Student: The target is an alpha/beta hydrolase from Flavobacteriales, and a 78-residue minibinder is the first parent sequence.
Target: MILDYRGYGKSEDKISSKDQIFSDVESAYKELLKRYPENKIIILGYSVGSGLAAKLASMHHARLLILQAPYYSIEDEMSQKFSFLPKFLLKYNFETGKYLKTVKSPVVIFHGDKDEVINYNASLKLKNNFKKEDSLIVLKDQYHNGITDNLDYQNAMKVILDSDKK
Starting binder: MSAFEDLIEAFRRLGLSVEIVAEARVDDDDDSTYVFVLVFRIPNDDDDDDDDDDLLLVYIGTVESDDDPPPPLVISFD

This is the structural model for those sequences.
């Protein structure tokens, strides 16, 4: 599938930046739906992208939602005494915890317990909104960066992806 | 090696094909941060070769760049 991503910044749009970003993400996803059924699609969001991924999954019915190093909401993360996320993210205030309440797909969360950018307590807050089939995998000694190289992550992902194929 | 290349290589170790579908740029006053959507195909390892069995991993993340935004990548699924 080939996408021409020229819709960004169309001058007719006076909506907030949050609506524009999500609209672009959803437009890309809808182009995929022209070719792939939703039960073959796994949505994965990392760090800042985790709120976008959760919002997308809340409006669709993908096969699986995976969140890596998520926040509970941008506002909640910025309310921490020592926030390390860039301040400009406040204008986007994605609310991952709110979105998870309406996600129908199974949810798997990965979070490192040494994450100094987004403390893994954010995922503990998200766990309060879990369905029966949802899970949190805390990665021991893992920081914010390098999750995909973590051996426990790789082993878990192989199991998830193999089991999900059948 | 860029953060994109590292991510692509890590997912290749999981058996994913690399496909990039869309990119959005989020500007602020002093920084450029890109939201991007990457699409990875997870091949079915059955003998048959797949047809409709492949899974699609839609990755949503961000990257910061000091340069002008890269042009959209054009990727074929076949």
């Amino acid at each position: 599938m080939i996408l021409d991503y020229r819709g960004y910044g169309k001058s007719e749009d006076k909506i907030s930046s949050k609506d524009q970003i999500f609209s672009d993400v959803e437009s890309a996803y809808k182009e995929l739906l022209k070719r792939y059924p939703e039960n073959k699609i796994i949505i994965l969001g990392y760090s800042v992208g985790s709120g976008l991924a959760a919002k997308l999954a809340s409006m669709h019915h993908a096969r699986l939602l995976i969140l890596q190093a998520p926040y509970y909401s941008i506002e909640d993360e910025m309310s921490q005494k020592f926030s390390f996320l860039p301040k400009f993210l406040l204008k986007y205030n994605f609310e991952t915890g709110k979105y998870l309440k309406t996600v129908k797909s199974p949810v798997v969360i990965f979070h490192g317990d040494k994450d100094e950018v987004i403390n893994y307590n954010a995922s503990l807050k998200l766990k309060n909104n879990f369905k029966k089939e949802d899970s949190l995998i805390v990665l021991k000694d893992q920081y914010h960066n390098g999750i995909t190289d973590n051996l426990d992550y790789q082993n878990a992902m192989k199991v998830i992806l193999d089991s999900d194929k059948k | 090696m860029s953060a994109f290349e590292d991510l692509i290589e890590a997912f290749r170790r999981l058996g994913l094909s690399v496909e990039i579908v869309a990119e959005a740029r989020v500007d602020d006053d002093d920084d450029s941060t890109y939201v991007f959507v990457l699409v990875f195909r997870i091949p079915n390892d059955d003998d048959d070769d797949d047809d409709d069995d492949d899974l699609l991993l839609v990755y949503i993340g961000t990257v910061e760049s000091d340069d002008d935004p890269p042009p959209p990548l054009v990727i074929s699924f076949d």

Tutor: Every structure and binding effect discussed here is computed, not measured, and any of them could be wrong.

Student: Describe the binding consequence of the p.Ala22Phe/p.Asp53Val variant. The first site is in the binder's strand 1, the second in a loop.

Tutor: None, by prediction, so the parent sequence stays. Ala22 only grazes the target's Leu3, while Phe22 reaches the target's Ala28. Asp53 sits at the edge of the target's Lys40, and Val53 rests against both Tyr36 and Lys40. Both substitutions add contact without a predicted gain. Perhaps Val53's extra contact is offset by losing a negative charge near Lys40.

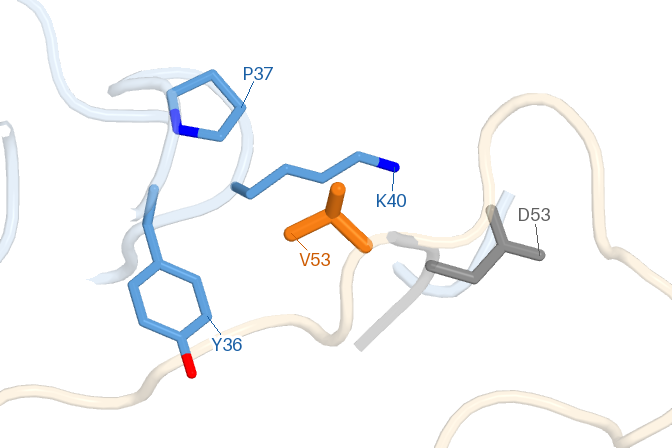
Binder substitution p.Asp53Val, old side chain in gray and new one in orange, with target residues Tyr36, Pro37 and Lys40 in blue. In every panel, a dashed line is a polar contact in that particular model; the discussion ignores those that don't recur across predictions.

Student: Where does the p.Val58Leu/p.Phe77Leu variant stand relative to the parent sequence in binding the target? Residue 58 is in the binder's strand 3 and residue 77 in the C-terminal loop.

Tutor: Level with it, according to the model, and neither substitution is kept. Val58 pairs through its backbone with the target's Ile42 and Leu44. Leu58 keeps that pairing and adds contact with the target's Tyr29 and Leu32. Phe77 lies on the target's Leu32 and Arg35, whereas the smaller Leu77 comes only marginally near Ile2. A gain at 58 may be offsetting a loss at 77.

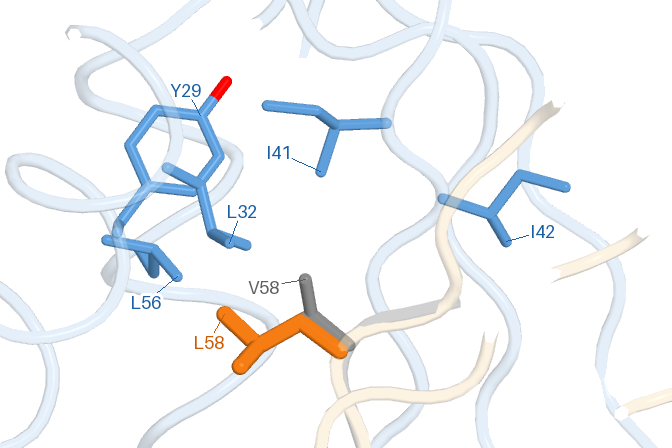
Binder substitution p.Val58Leu beside target residues Tyr29, Leu32, Ile41, Ile42 and Leu56.

Student: Would the p.Phe11Val/p.Asp78Tyr variant outcompete the parent sequence for the target? One site is in helix 1, the other at the C-terminus.

Tutor: Plausibly not; it is predicted to lose, and the parent sequence is unchanged. Phe11 contacts the target's Thr148, but Val11 has no lasting contact. Asp78 forms a salt bridge with the target's Arg35, and Tyr78 cannot, having no negative charge. The binder also shifts, bringing its Leu16 to the target's Leu161 and its Val26 to Asp24. Losing both original contacts probably matters, though the two substitutions are not separated here.

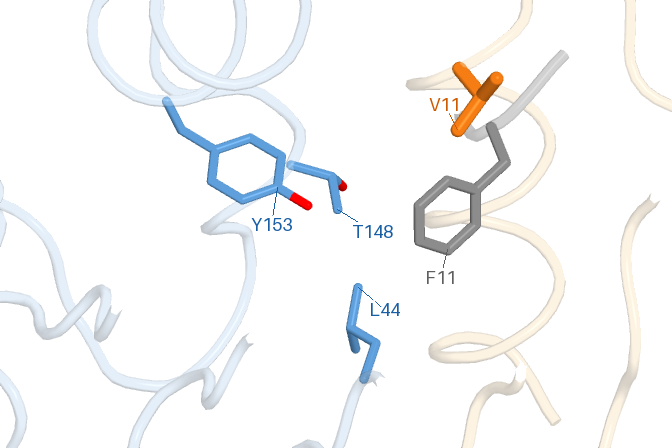
Binder substitution p.Phe11Val near target residues Leu44, Thr148 and Tyr153.

Student: Is the p.Ala24Ile/p.Leu56Ile variant worse at binding than the parent sequence? These sit in strands 1 and 3.

Tutor: No, the two are predicted to be comparable, so nothing is carried forward. Ala24 hardly meets the target's Asp24, while Ile24 packs against Asp24 and Val25. Leu56 covers the target's Tyr36, and Ile56 covers Tyr36 and Ile41. The backbone hydrogen bonds from 56 to the target's Lys40 and Ile42 survive. The contacts only improve, so they don't explain why no gain is predicted.

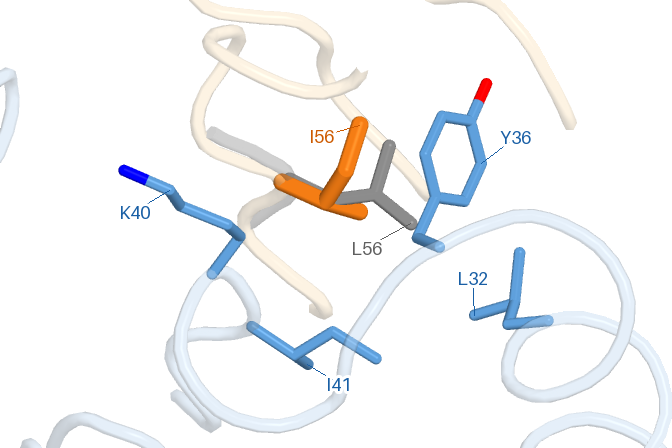
Binder substitution p.Leu56Ile with target residues Leu32, Tyr36, Lys40 and Ile41.

Student: Is it correct to say that the p.Phe11Ile/p.Asp27Glu variant outperforms the parent sequence in binding the target? Residue 11 is in helix 1 again, and residue 27 is in strand 1.

Tutor: Correct, as far as the prediction goes, and both substitutions enter the parent sequence. Phe11 touches the target's Thr148; Ile11 instead meets Leu161. Asp27 is only marginally near the target's Lys91 and Tyr92, and Glu27 has no lasting contact. The binder resettles: its Ala3 reaches the target's Tyr46, its Leu7 takes up Thr148, and its Leu16 joins Ile11 at Leu161. A greasy partner for Leu161 is a likely benefit, but the pair arrives together and can't be credited separately.

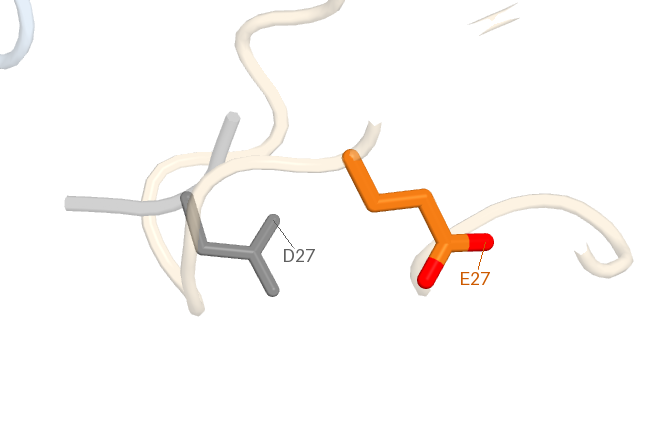
Binder substitution p.Asp27Glu, with the old binder laid onto the new pose; no target residue is close enough to be drawn.

Student: Is p.Leu55Glu/p.Phe77Leu harmful or helpful? Residue 55 begins the strand 3 stretch that meets the target.

Tutor: Harmful, apparently, and by a large predicted margin; the parent sequence stands. Leu55 packs among the target's Lys40, Arg63, Leu161 and Asp164. Glu55 gains a salt bridge with Arg63 and touches Lys40 and Lys165, but leaves Leu161. Phe77 contacts the target's Leu32 and Arg35; Leu77 keeps only Arg35, with a hydrogen bond from its own backbone. Elsewhere, the binder's Ile11 loses Leu161 and its Asp28 loses Tyr92. Since p.Phe77Leu also occurs in a variant predicted to be level, Glu55 is the likelier culprit: a charge probably fits poorly where Leu161 wants a greasy neighbor.

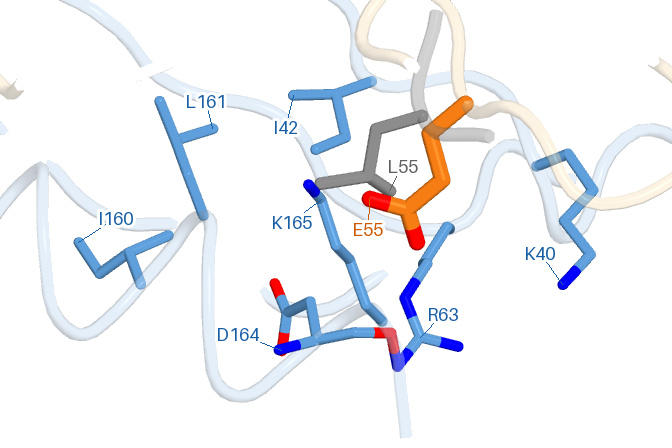
Binder substitution p.Leu55Glu among target residues Lys40, Ile42, Arg63, Ile160, Leu161, Asp164 and Lys165.

Student: Describe the binding consequence of the p.Ile11Leu/p.Tyr59Lys variant.

Tutor: Decline, and a large one by prediction, so neither is adopted. In the parent sequence, Ile11 in helix 1 packs against the target's Leu161, and Tyr59 in strand 3 lies against Leu44 and Tyr46. The model gives no trustworthy placement for the variant, so its new contacts can't be read. Lys59 is the natural suspect, because it puts a positive charge beside a greasy leucine and an aromatic ring, but the Leu11 effect isn't isolated.

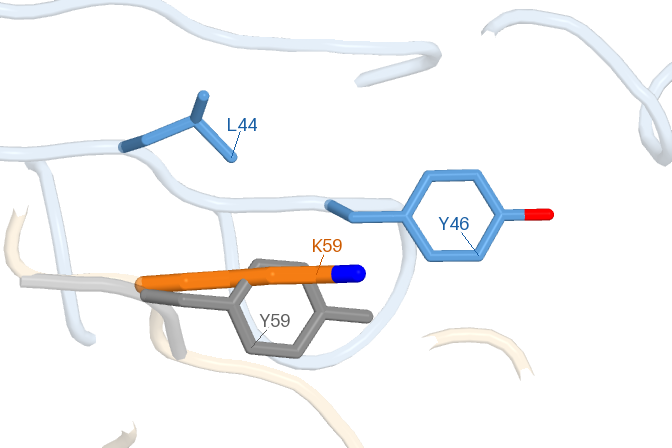
Binder substitution p.Tyr59Lys at target residues Leu44 and Tyr46.

Student: Where does the p.Asp28Thr/p.Leu56Ile variant stand relative to the parent sequence? Residue 28 is in the loop after strand 1.

Tutor: Ahead of it, the model suggests, and both substitutions are carried forward. Asp28 has a salt bridge with the target's Lys91, a hydrogen bond to Tyr92, and contact with Phe88 and Tyr92. Thr28 gives those polar links up and packs on the target's Ile21 and Phe88. Ile56 keeps Tyr36, Ile41 and the backbone pairing, and adds Leu32. An uncharged side chain may sit more comfortably beside Ile21 and Phe88. As p.Leu56Ile is also part of a level variant, Thr28 may matter more, but that isn't settled.

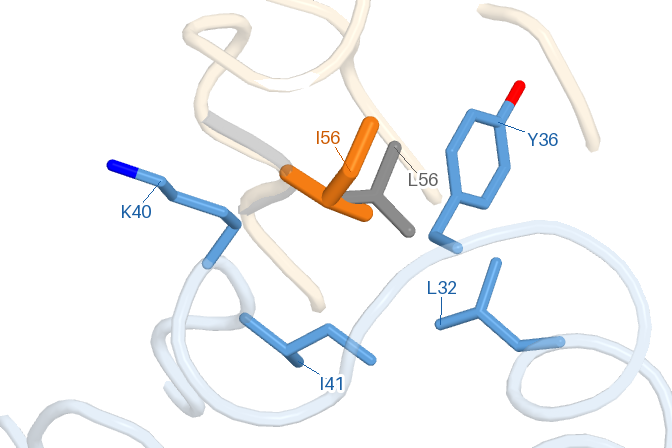
Binder substitution p.Leu56Ile near target residues Leu32, Tyr36, Lys40 and Ile41, drawn alongside p.Asp28Thr's variant partner site in strand 3.

Student: Would the p.Asp53Glu/p.Leu55Phe/p.Leu57Lys/p.Asp78Glu variant outcompete the parent sequence?

Tutor: No, it is expected to lose heavily, and the parent sequence is kept. There, Leu55 packs on the target's Lys40, Arg63 and Leu161, and Leu57 on Ile42 and Leu44. Asp53 and Asp78 lie only at the margins of Lys40 and Arg35. The variant has no dependable modelled pose, so the replacements' contacts are unknown. Lys57 is a reasonable suspect, since it places a charge against two greasy residues, but four substitutions change at once.

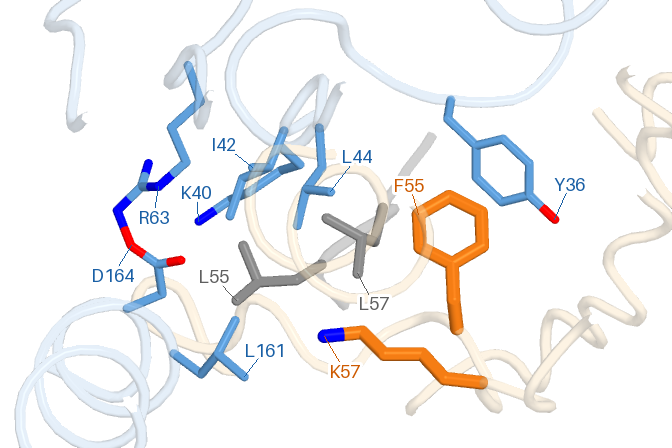
Binder substitutions p.Leu55Phe and p.Leu57Lys, laid onto the earlier design's pose, with target residues Tyr36, Lys40, Ile42, Leu44, Arg63, Leu161 and Asp164.

Student: Is the p.Leu16Phe/p.Asp29Trp/p.Ile60Trp/p.Val74Lys variant worse at binding than the parent sequence? Residue 60 is in strand 3; the others are in loops.

Tutor: Yes, worse by prediction, and none is kept. Phe16 holds the target's Leu161 and adds Lys158 and Asp162. Asp29 has a salt bridge with the target's Lys91 and a backbone hydrogen bond to Tyr92; Trp29 loses both and packs on Phe88 and Leu89. Ile60 sits against the target's Gly49, Leu52 and Ala53. Trp60 keeps its backbone pairing with Leu44 and Tyr46, but trades Leu52 for Val25 and Leu56. Lys74 turns a glancing approach to Ile2 into contact. Meanwhile, the binder's Val26 loses Ile21 and Asp24, and its Val35 loses Leu52. Trp60's bulk may disturb these neighbors, though the cause isn't isolated.

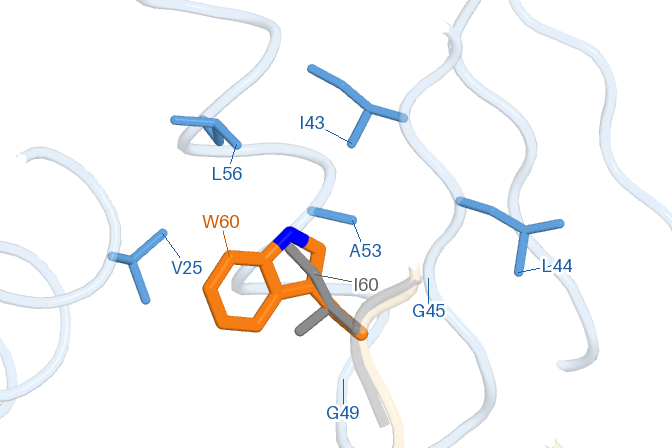
Binder substitution p.Ile60Trp with target residues Val25, Ile43, Leu44, Gly45, Gly49, Ala53 and Leu56.

Student: Is it correct to say that the p.Leu16Tyr/p.Phe77Leu variant outperforms the parent sequence?

Tutor: Incorrect; they are predicted to be on par, and the parent sequence remains. Leu16 packs on the target's Leu161. Tyr16 keeps that, adds Lys165, and hydrogen-bonds to Asp162, including its backbone. Phe77 covers the target's Glu31, Leu32, Arg35 and Tyr36, while Leu77 merely approaches Asp4. The binder's Ile42 also loses Leu161. Tyr16's polar gains may be paying for the smaller side chain at 77.

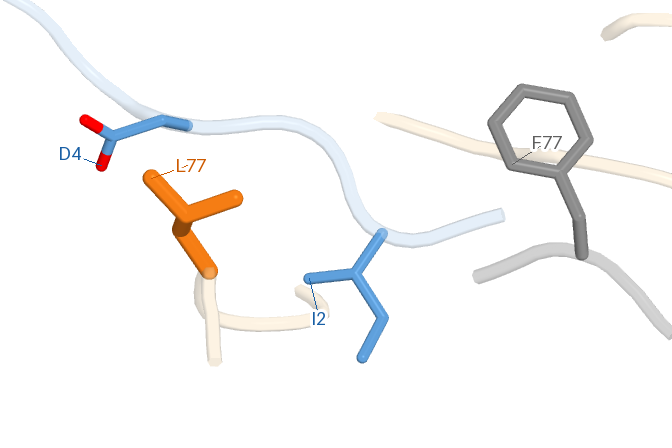
Binder substitution p.Phe77Leu, with the old binder laid onto the new pose, near target residues Ile2 and Asp4.

Student: Is p.Val21Asp/p.Thr33Phe/p.Thr62Val/p.Leu73Met harmful or helpful? The first three lie in strands 1, 2 and 3, the fourth in a loop.

Tutor: Neither, apparently, so the model gives no reason to replace the parent sequence. Val21 is barely in reach of the target's Tyr36, and Asp21 hydrogen-bonds to it. Thr33 is marginal to Phe88, whereas Phe33 packs on Ile21, Phe88 and Tyr92. Val62 stays on Val48 as Thr62 does. Leu73 touches Asp24; Met73 only nears Ile2. Elsewhere, Leu7 loses Thr148, Asp30 loses Phe88, and Ile60 loses its backbone bond with Tyr46 while gaining Leu56. Aromatic Phe33 suits its greasy surroundings, but these losses may cancel its benefit.

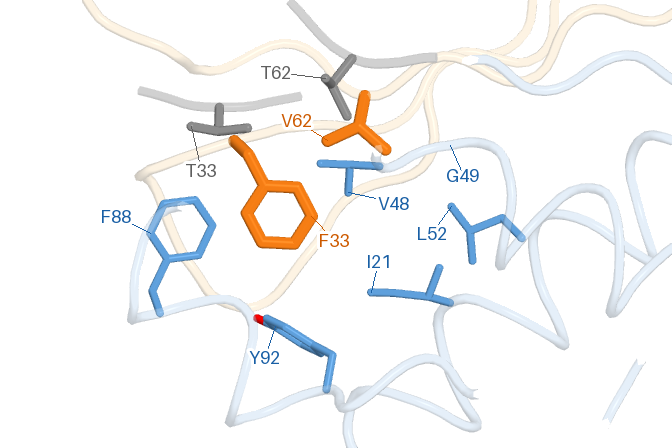
Binder substitutions p.Thr33Phe and p.Thr62Val with target residues Ile21, Val48, Gly49, Leu52, Phe88 and Tyr92.

Student: Describe the binding consequence of the p.Asp6Gln/p.Val26Ile/p.Ile75Lys/p.Asp78Tyr variant.

Tutor: Improvement, by prediction, and all four join the parent sequence. Gln6, in helix 1, stays on the fringe of the target's Thr148 and now Gly146. In strand 1, Val26 packs on Ile21 and Asp24, and Ile26 adds Val25. Ile75 gives up Ala28, leaving Lys75 loosely near Ile2, Leu3 and Tyr5. Residue 78 remains marginal to Arg35. The binder's Val35 gains Ile21, while its Phe77 loses Leu32. Ile26's larger greasy side chain is a plausible contributor, but the four aren't tested apart.

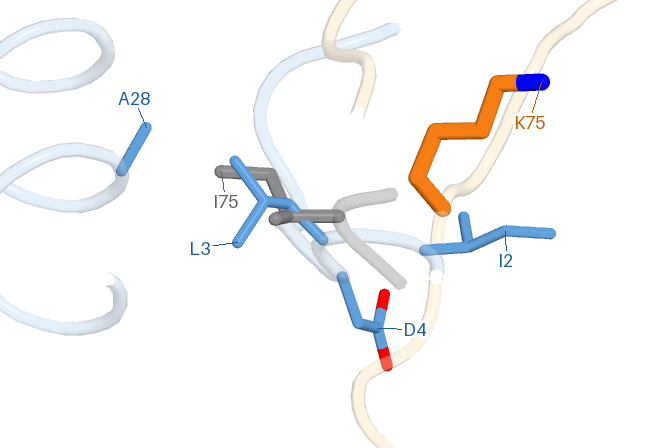
Binder substitution p.Ile75Lys near target residues Ile2, Leu3, Asp4 and Ala28.

Student: Where does the p.Ile26Leu/p.Val39Ile/p.Asn44Glu/p.Lys75Tyr variant stand relative to the parent sequence?

Tutor: Far behind it, the prediction says, so all four are dropped. Leu26 keeps the target's Asp24 and Val25 but loses Ile21. Ile39, in strand 2, holds Leu32 just as Val39 does. Glu44 turns a marginal approach to Lys165 into contact, which suits their opposite charges. Tyr75 loses Lys75's loose contacts, and the binder's Val35 leaves Ile21. The contact changes look too small to explain so large a drop, and no single substitution can be blamed.

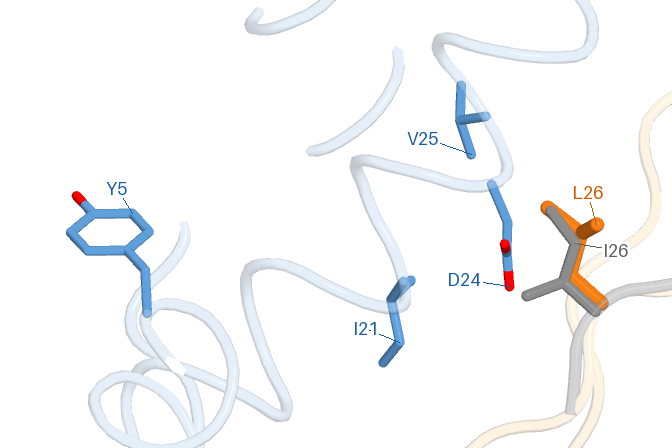
Binder substitution p.Ile26Leu with target residues Tyr5, Ile21, Asp24 and Val25.

Student: Would the p.Arg25Gln/p.Glu27Asp variant outcompete the parent sequence? Both sites are in strand 1.

Tutor: Plausibly not; the two look evenly matched in the model, and the parent sequence stays. Arg25 and Gln25 alike only skim the target's Tyr5. Glu27 is marginal to Tyr5, Gly7 and Ile21, and Asp27 only to Ile21. The binder's Val37 gains Val25 as its Val35 loses Ile21. Side chains this loosely engaged probably have little influence.

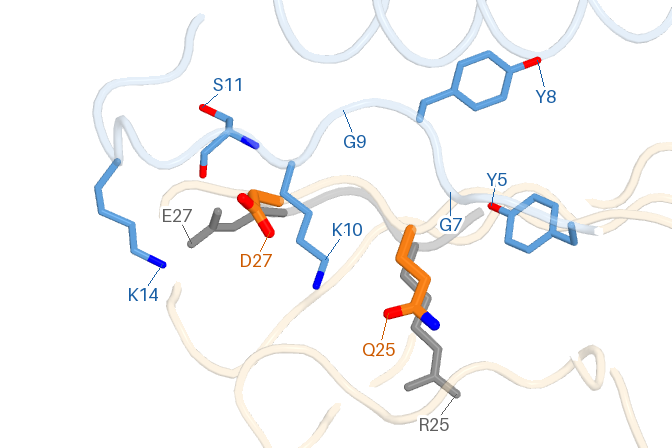
Binder substitutions p.Arg25Gln and p.Glu27Asp near target residues Tyr5, Gly7, Tyr8, Gly9, Lys10, Ser11 and Lys14.

Student: Which sequence is the overall best?

Tutor: The parent sequence that carries p.Asp6Gln, p.Phe11Ile, p.Val26Ile, p.Asp27Glu, p.Asp28Thr, p.Leu56Ile, p.Ile75Lys and p.Asp78Tyr. It is predicted to bind far better than the starting design.
Overall best binder: MSAFEQLIEAIRRLGLSVEIVAEARIETDDDSTYVFVLVFRIPNDDDDDDDDDDLILVYIGTVESDDDPPPPLVKSFY

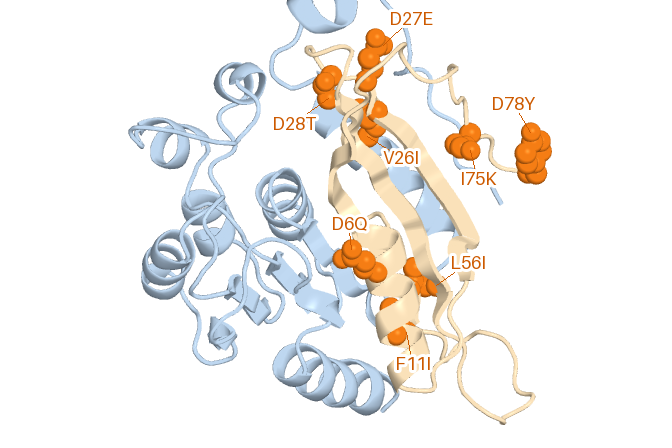
The whole final complex, target in pale blue and binder in pale orange, with the side chains that differ from the start as orange spheres.

Student: So what does this target want from a binder?

Tutor: The predictions favor a greasy strand 3 laid along the target's strand from Lys40 to Tyr46. Binder residues 56, 58 and 60 pair with it through their backbones, and either Leu or Ile serves at 56. Leu55, Leu57, Tyr59 and Ile60 fill the greasy contacts around it. Avoid a charge at 55, where the evidence is strongest; at 57 and 59 the same advice is more tentative, because other substitutions came along. Trp at 60 is also doubtful.

In helix 1, Ile11 beside the target's Leu161 looks favorable, while Val and Leu at 11 appear only in weaker variants, each with a second substitution. Arg13 makes a salt bridge with the target's Asp149 that no variant tests. Near the target's Ile21 and Phe88, the best design has Ile26 and uncharged Thr28, with Asp29 kept for Lys91.

Positions 16, 25 and 77 look forgiving, at least in the level variants. Across the whole set, extra contact alone often brings no predicted gain, so a new side chain has to suit its neighbors without costing contacts elsewhere.